# Substitutions in a minibinder against phosphotriesterase

The target is phosphotriesterase, possibly a single domain of it: MSDVKFWGWNKKARTMIRFIKPGDIFCFRVKDNEYRFGRIISKFPTGHLAEIFNLTSSEPNISKEKLNNATRIFSPIILDSYMLFDRKIETDGDWRIIGHQEKYTPTDVDNIYFTYGIEESCKKIDAFGNITSISEKEALGIPSLFPQNDYKIKNLLLQY

Starting binder: MSERLRAYEEFKKVIEKVMPQYDEKMIRVAIDYLRERFDALARDELAEKLREAGVTDEDEIFEFILDLINLKRKFKDEQGKKQ

This is the structural model for those sequences.
């Protein structure tokens, strides 16, 4: 596994959005003694594409071994990363970048798409930022490029 | 009319009705921008368009964009319930 450097929950309560990068490891608090973890996959126009792992912890830390064995709890989503990590209006610091994976290469991202636009301007964008024109019919079943906030993400977690 | 165009036209009416505290110029810029970026609002892009249109109060720009995104989020939630 590539080198992973963890600085932990207490080191950085805020990360300015321009410094969030692929391979950043984040942690968020759902409630007392319930922390979840994820990894930033790529920068997107509306935020950051991220995966959230199918694991929980009573503490805001994760081992390299657990990170290496982690699987996604659901398909990657677009985070409203400015509001989650930079501005923190709705989370009061409950979303933090706690580490970084060096030489990170995203995997299992070839079939990830998001859609936006209207009629002849309807498009899809992949995990690598490639944009293709599509019809609105073709866009059925493709999730919106609209970024997810703390509330929506926590509600999505309740379904798993 | 397509589903997305109908949704855009509905949301445009909601903005005009619900956000009257903001200057007409800001409303026009947002409506025009959302025609291109209905589900793809990028905060920095809209902020720049507002600055180019002569809006100078950065706190008001931030508050407007925040309110717009929250309104859009509510709108999307309501559209999902109508399935």
């Amino acid at each position: 596994m590539s080198d992973v450097k963890f600085w932990g929950w207490n080191k950085k309560a805020r990360t300015m959005i321009r410094f969030i990068k692929p391979g950043d490891i984040f942690c968020f608090r759902v409630k007392d003694n319930e922390y979840r973890f994820g990894r930033i996959i790529s920068k997107f126009p509306t935020g950051h594409l991220a995966e959230i792992f199918n694991l929980t912890s009573s503490e805001p830390n994760i081992s390299k071994e657990k990170l290496n064995n982690a699987t996604r709890i659901f398909s990657p989503i677009i985070l409203d990363s400015y509001m989650l990590f930079d501005r923190k209006i709705e989370t009061d610091g409950d979303w933090r970048i706690i580490g970084h994976q060096e030489k990170y290469t995203p995997t299992d991202v070839d079939n990830i798409y998001f859609t936006y636009g209207i009629e002849e301007s309807c498009k899809k964008i992949d995990a690598f930022g490639n944009i293709t024109s599509i019809s609105e019919k073709e866009a059925l079943g493709i999730p919106s490029l609209f970024p997810q906030n703390d509330y929506k993400i926590k509600n999505l977690l309740l379904q798993y | 009319m397509s589903e997305r165009l109908r949704a855009y036209e509905e949301f445009k009416k909601v903005i005009e009705k619900v956000m009257p505290q903001y200057d007409e110029k800001m409303i026009r810029v947002a409506i025009d921008y959302l025609r291109e970026r209905f589900d793809a609002l990028a905060r920095d892009e809209l902020a720049e368009k507002l600055r180019e249109a002569g809006v100078t109060d950065e706190d008001e720009i931030f508050e407007f964009i925040l309110d717009l995104i929250n309104l859009k989020r509510k709108f999307k939630d309501e559209q999902g319930k109508k399935q």

All structures and outcomes here are computed, so each answer reflects a predicted interface rather than a measured affinity.

1. Statement: R4E together with R43E would impair recognition of the target. True? Prediction: True, recognition would be greatly impaired. In the starting binder, R4 in helix 1 hydrogen-bonds to target T115 and the G117 backbone and lies against I118 and E136. Binder R43, in helix 3, forms a salt bridge with target D80 and rests on Y82 and M83. The variant cannot be placed reliably. Both glutamates would face acidic residues, so repulsion is plausible, but their effects cannot be separated. The starting design remains the incumbent, the best so far.

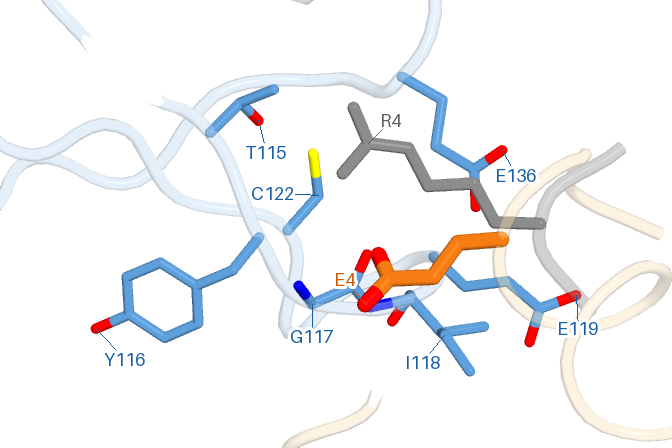
R4E laid onto the earlier pose near target T115, G117, I118 and E136, with the old side chain gray, the new one orange and target residues blue. Only one of the repeated predictions is pictured each time, with dashes for its possible hydrogen bonds; a bond that most other predictions lack is treated as absent in the text.

2. How does binding shift, if at all, with S2W and R4Y? Prediction: It shifts sharply downward. Binder S2, in the opening loop, hydrogen-bonds to target E136, which binder R4 also contacts. With both replaced, no dependable binding arrangement emerges. Bulky aromatic rings may be unable to reproduce these polar contacts, although neither substitution is tested alone. The incumbent stays.

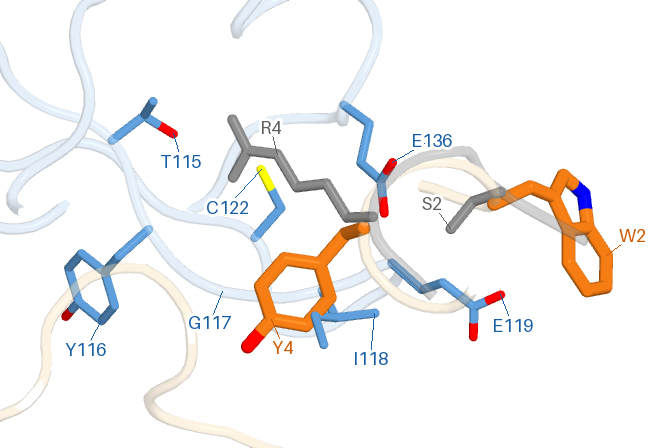
S2W and R4Y laid onto the earlier pose near target T115, I118, E119 and E136.

3. Does R37N impair binding to the target? Prediction: No, it improves binding. Binder R37, in helix 2, only grazes target Y116, and the asparagine makes no lasting contact. Elsewhere, binder L5, D39 and A40 lose their packing against target I118, S144 and L145, respectively. The contacts do not explain the gain. R37N is carried forward.

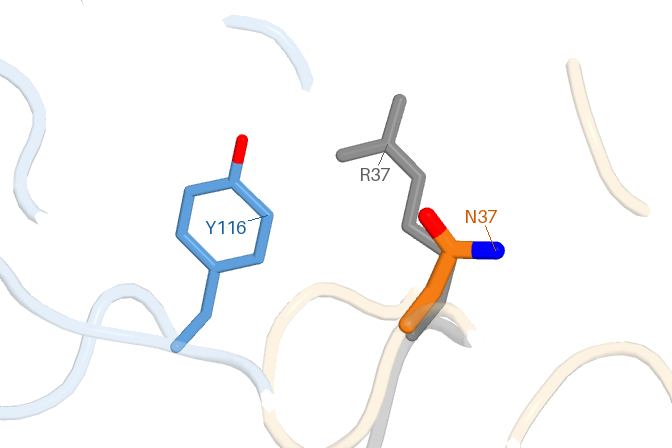
R37N beside target Y116.

4. After E3R, how well does this binder bind? Prediction: Probably far less well than before. Binder E3, in helix 1, makes only glancing contact with target E136. An arginine might seem a good partner for that acid, yet the variant has no reliable placement. The charge reversal could disturb the start of the helix that presents binder R4, but the contacts do not establish a cause. The incumbent keeps E3.

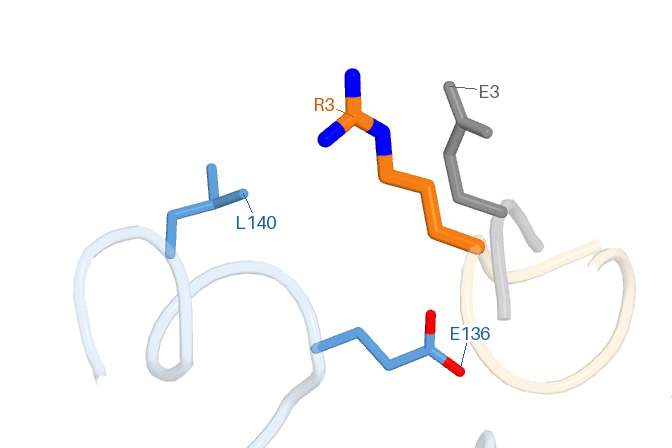
E3R laid onto the earlier pose near target E136 and L140.

5. Is the pairing of R4I and A40F bad news for binding? Prediction: Yes, binding suffers greatly. The model finds no convincing position for this variant. An isoleucine side chain cannot make the hydrogen bonds that binder R4 offers target T115 and the G117 backbone. Binder A40 sits in a loop against target Y116, where phenylalanine may be too large. Either substitution could be responsible, and neither is kept.

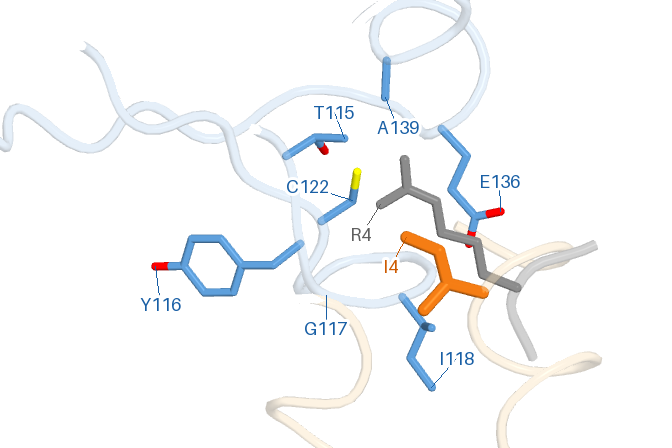
R4I laid onto the earlier pose near target T115, G117, I118 and E136.

6. Weaker or stronger: the binder with D77Y? Prediction: Much weaker. Binder D77, in helix 4, forms a salt bridge with target K152, whereas the uncharged tyrosine finds no consistent partner. Binder A40 regains its packing against target L145, apparently too little to compensate. The lost charge pair is the likely cause, and the incumbent retains D77.

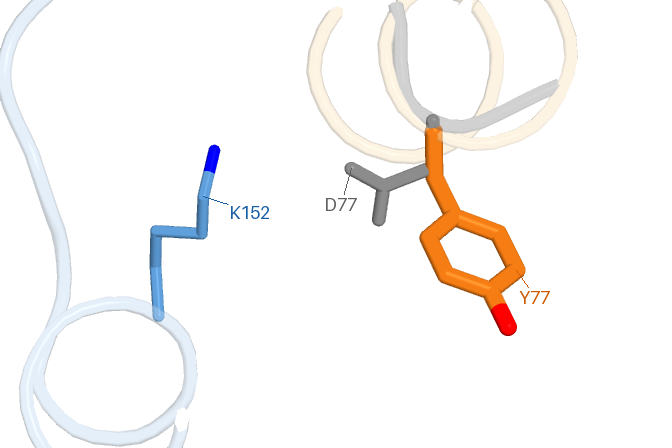
D77Y beside target K152.

7. Statement: I69M would impair recognition of the target. True? Prediction: Not true; recognition would improve. Binder I69, in helix 4, scarcely reaches target D80 and F146, while methionine settles against F146 and P147. Its longer, unbranched side chain probably fits this nonpolar stretch of loop better. Elsewhere, binder F62 takes over from L66 in contacting target M83, and binder D39 trades a hydrogen bond to target S144 for packing. I69M joins the incumbent.

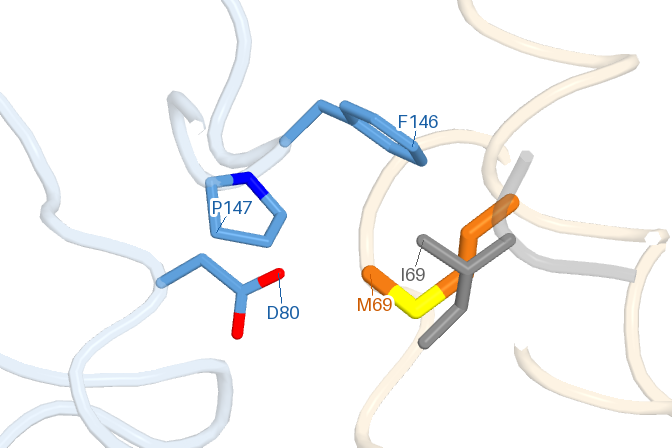
I69M with target D80, F146 and P147.

8. How does binding shift, if at all, with L41Q? Prediction: It shifts far downward. Binder L41, a loop residue, lies against the ring of target F146, and with glutamine the binder's position becomes uncertain. The two side chains are broadly similar in size, which suggests that a polar amide is a poor replacement for hydrocarbon beside this ring. The incumbent is unchanged.

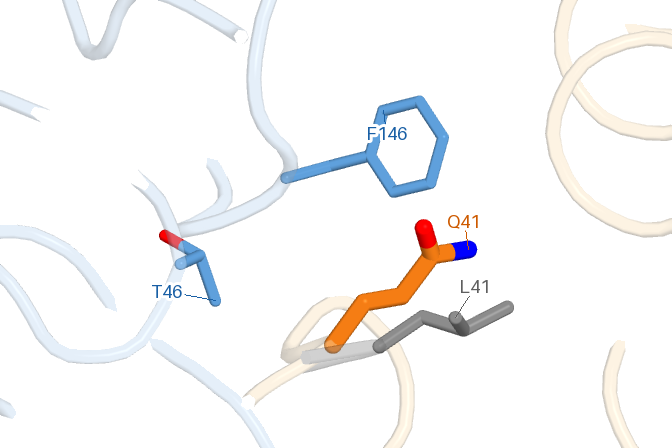
L41Q with target T46 and F146.

9. Does F38L impair binding to the target? Prediction: Yes, binding is severely impaired. Binder F38, in the same loop, contacts target G117 and I118 and shares a backbone hydrogen bond with G117. Leucine keeps that bond and the I118 contact but no longer packs against G117. Binder K76 also loses a hydrogen bond to target S144, while binder R4 gains one to the target Y116 backbone. These modest changes do not readily explain so large a drop. F38L is set aside.

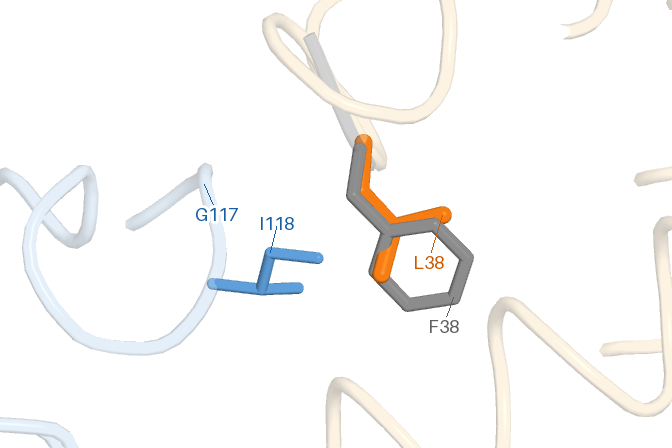
F38L with target G117 and I118.

10. After A40G and G80E, how well does this binder bind? Prediction: Probably better than before. Binder A40 rested on target Y116, whereas glycine merely brushes T46, Y116 and L145. In helix 4, binder G80 had no stable contact, and the new glutamate forms a salt bridge with target K152. Among other shifts, binder R35 gains a salt bridge to target E120, binder D39 hydrogen-bonds to target S144 and packs against F146, and binder F62 leaves target M83. The added charge pairs may help, as may a more flexible loop, but neither substitution can take the credit alone. Both enter the incumbent.

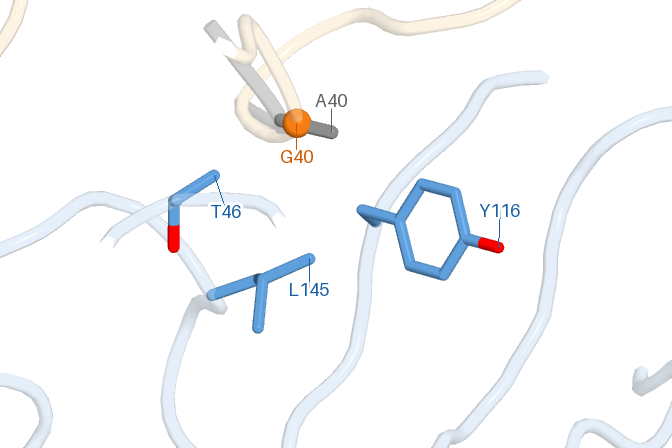
A40G with target T46, Y116 and L145.

11. Is F38G bad news for binding? Prediction: No, good news: binding rises. Binder position 38 gives up its backbone hydrogen bond to target G117 and its packing against I118, leaving only faint contact. However, binder L5 now meets target I118, binder R4 hydrogen-bonds to the target Y116 backbone, and the binder E36 backbone bonds to target S121. Binder R35 loses its contact with target I118, and binder K76 its bond to target S144. Since leucine fared badly here, albeit in an earlier incumbent, smaller is not simply better. Glycine's backbone freedom may let neighboring segments settle more favorably. F38G is carried forward.

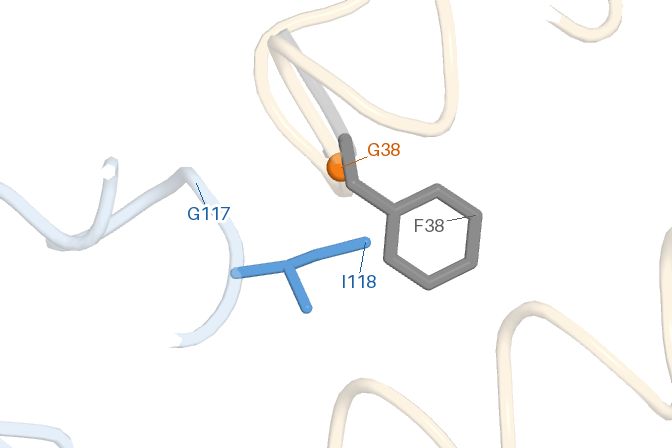
F38G with target G117 and I118.

12. Weaker or stronger: the binder with R73Y? Prediction: Neither; it is about the same. Binder R73, in helix 4, lies against target F146 and hydrogen-bonds to Q148 and the P147 backbone, but sits near the like charge of K152. Tyrosine keeps the F146 contact and the P147 bond, exchanges the Q148 bond for one to target D80, and adds packing against D80, P147 and N149. Gains and losses seem to balance, and the incumbent keeps R73.

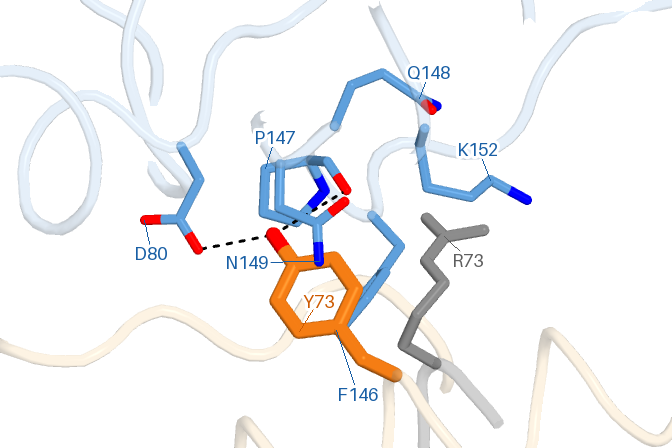
R73Y with target D80, F146, P147, Q148, N149 and K152.

13. Statement: N37I together with L41N would impair recognition of the target. True? Prediction: True, recognition would be greatly impaired. In the incumbent, binder N37 now shares a backbone hydrogen bond with target G117, and binder L41 rests on target F146. The variant yields no trustworthy complex. A polar amide at position 41 echoes L41Q and could be enough to explain the loss, though isoleucine might also disturb the backbone at 37. Neither substitution is kept.

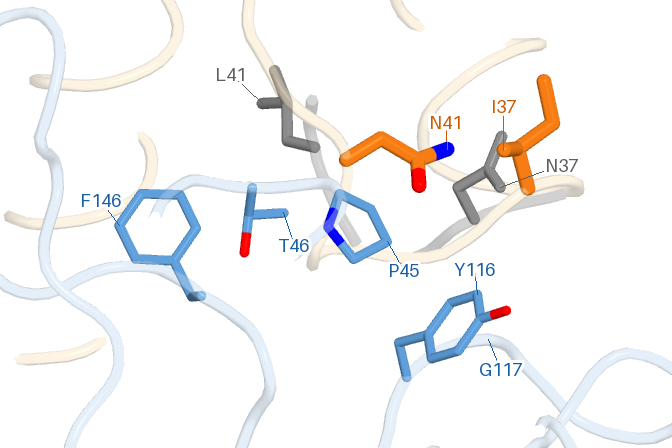
N37I and L41N laid onto the earlier pose near target T46, Y116, G117 and F146.

14. How does binding shift, if at all, with R4A? Prediction: It shifts steeply downward. Binder R4 hydrogen-bonds to target T115 and the backbones of Y116 and G117 while lying against T115, I118 and E136. Alanine is short and has no side-chain hydrogen-bond donors, and the variant cannot be positioned with confidence. This substitution isolates position 4, supporting the inference that the arginine anchors the interface. It stays in the incumbent.

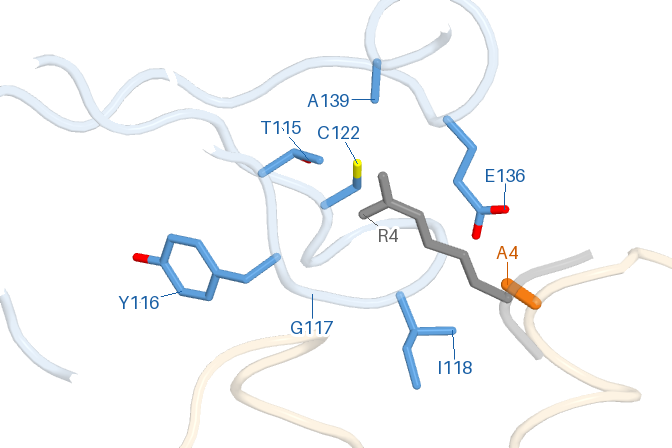
R4A laid onto the earlier pose near target T115, Y116, G117, I118 and E136.

15. Does K72A impair binding to the target? Prediction: No; binding is left essentially intact. Binder K72, in helix 4, contacts target F146, and so does the alanine. The lysine's charge and length therefore appear dispensable. With no clear gain, the incumbent stays.

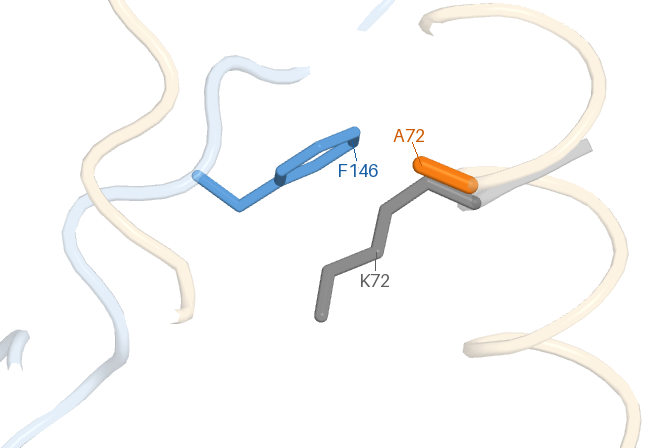
K72A beside target F146.

16. After F62E, how well does this binder bind? Prediction: Probably about as well as before. Binder F62, in helix 4, packs against target Y82 and R87. Glutamate instead hydrogen-bonds to Y82 and forms a salt bridge with R87, and binder L66 gains contact with target R87. Tyrosine and arginine offer both flat surfaces and polar groups, which may explain why either chemistry serves. The incumbent keeps F62.

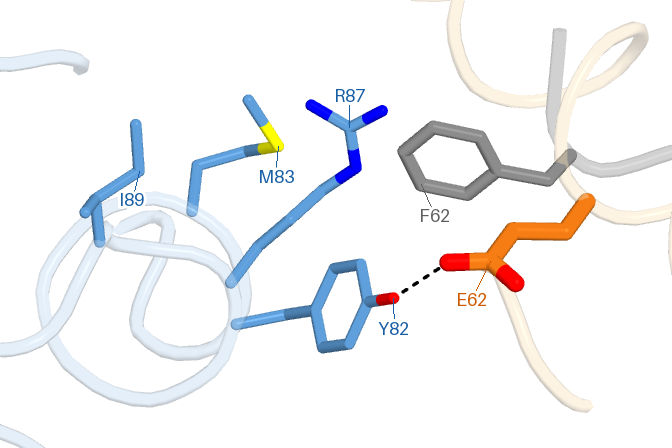
F62E with target Y82, M83, R87 and I89.

The best design overall carries R37N, F38G, A40G, I69M and G80E. Its interface is modelled with confidence, and it is predicted to bind far better than the starting design.

Final binder: MSERLRAYEEFKKVIEKVMPQYDEKMIRVAIDYLRENGDGLARDELAEKLREAGVTDEDEIFEFILDLMNLKRKFKDEQEKKQ

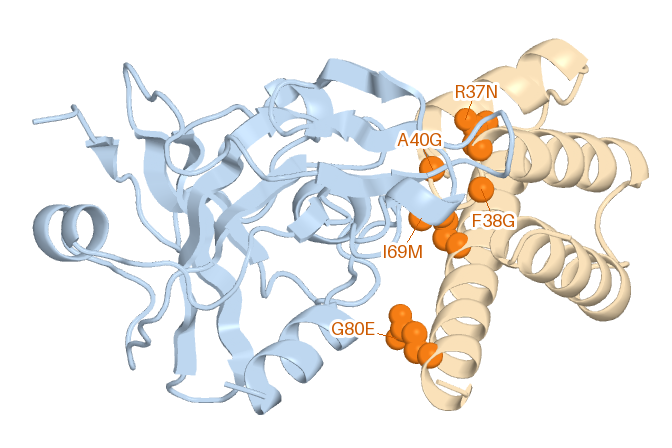
The whole final complex, with the target pale blue, the binder pale orange and the side chains that differ from the start as orange spheres.

The predictions favor arginine at binder position 4, hydrogen-bonding to target T115 through G117, with binder L5 and Y8 covering target I118. Around target F146 they favor nonpolar side chains, namely binder L41 and M69, alongside the backbone hydrogen bond from binder D39. Target K152 is best met by an acid at binder position 77. Binder E80 joins that pairing, although its benefit is seen only together with G40. Binder R43 pairs with target D80 but is never tested alone. Asparagine at binder position 37 and glycine at 38 are also favored, despite offering little side-chain contact.

The predictions leave room for glutamate at binder position 62, alanine at 72 and tyrosine at 73. They argue against replacing binder R4, swapping E3 for arginine, placing leucine at 38, putting a polar amide at 41, or exchanging the acid at 77 for tyrosine.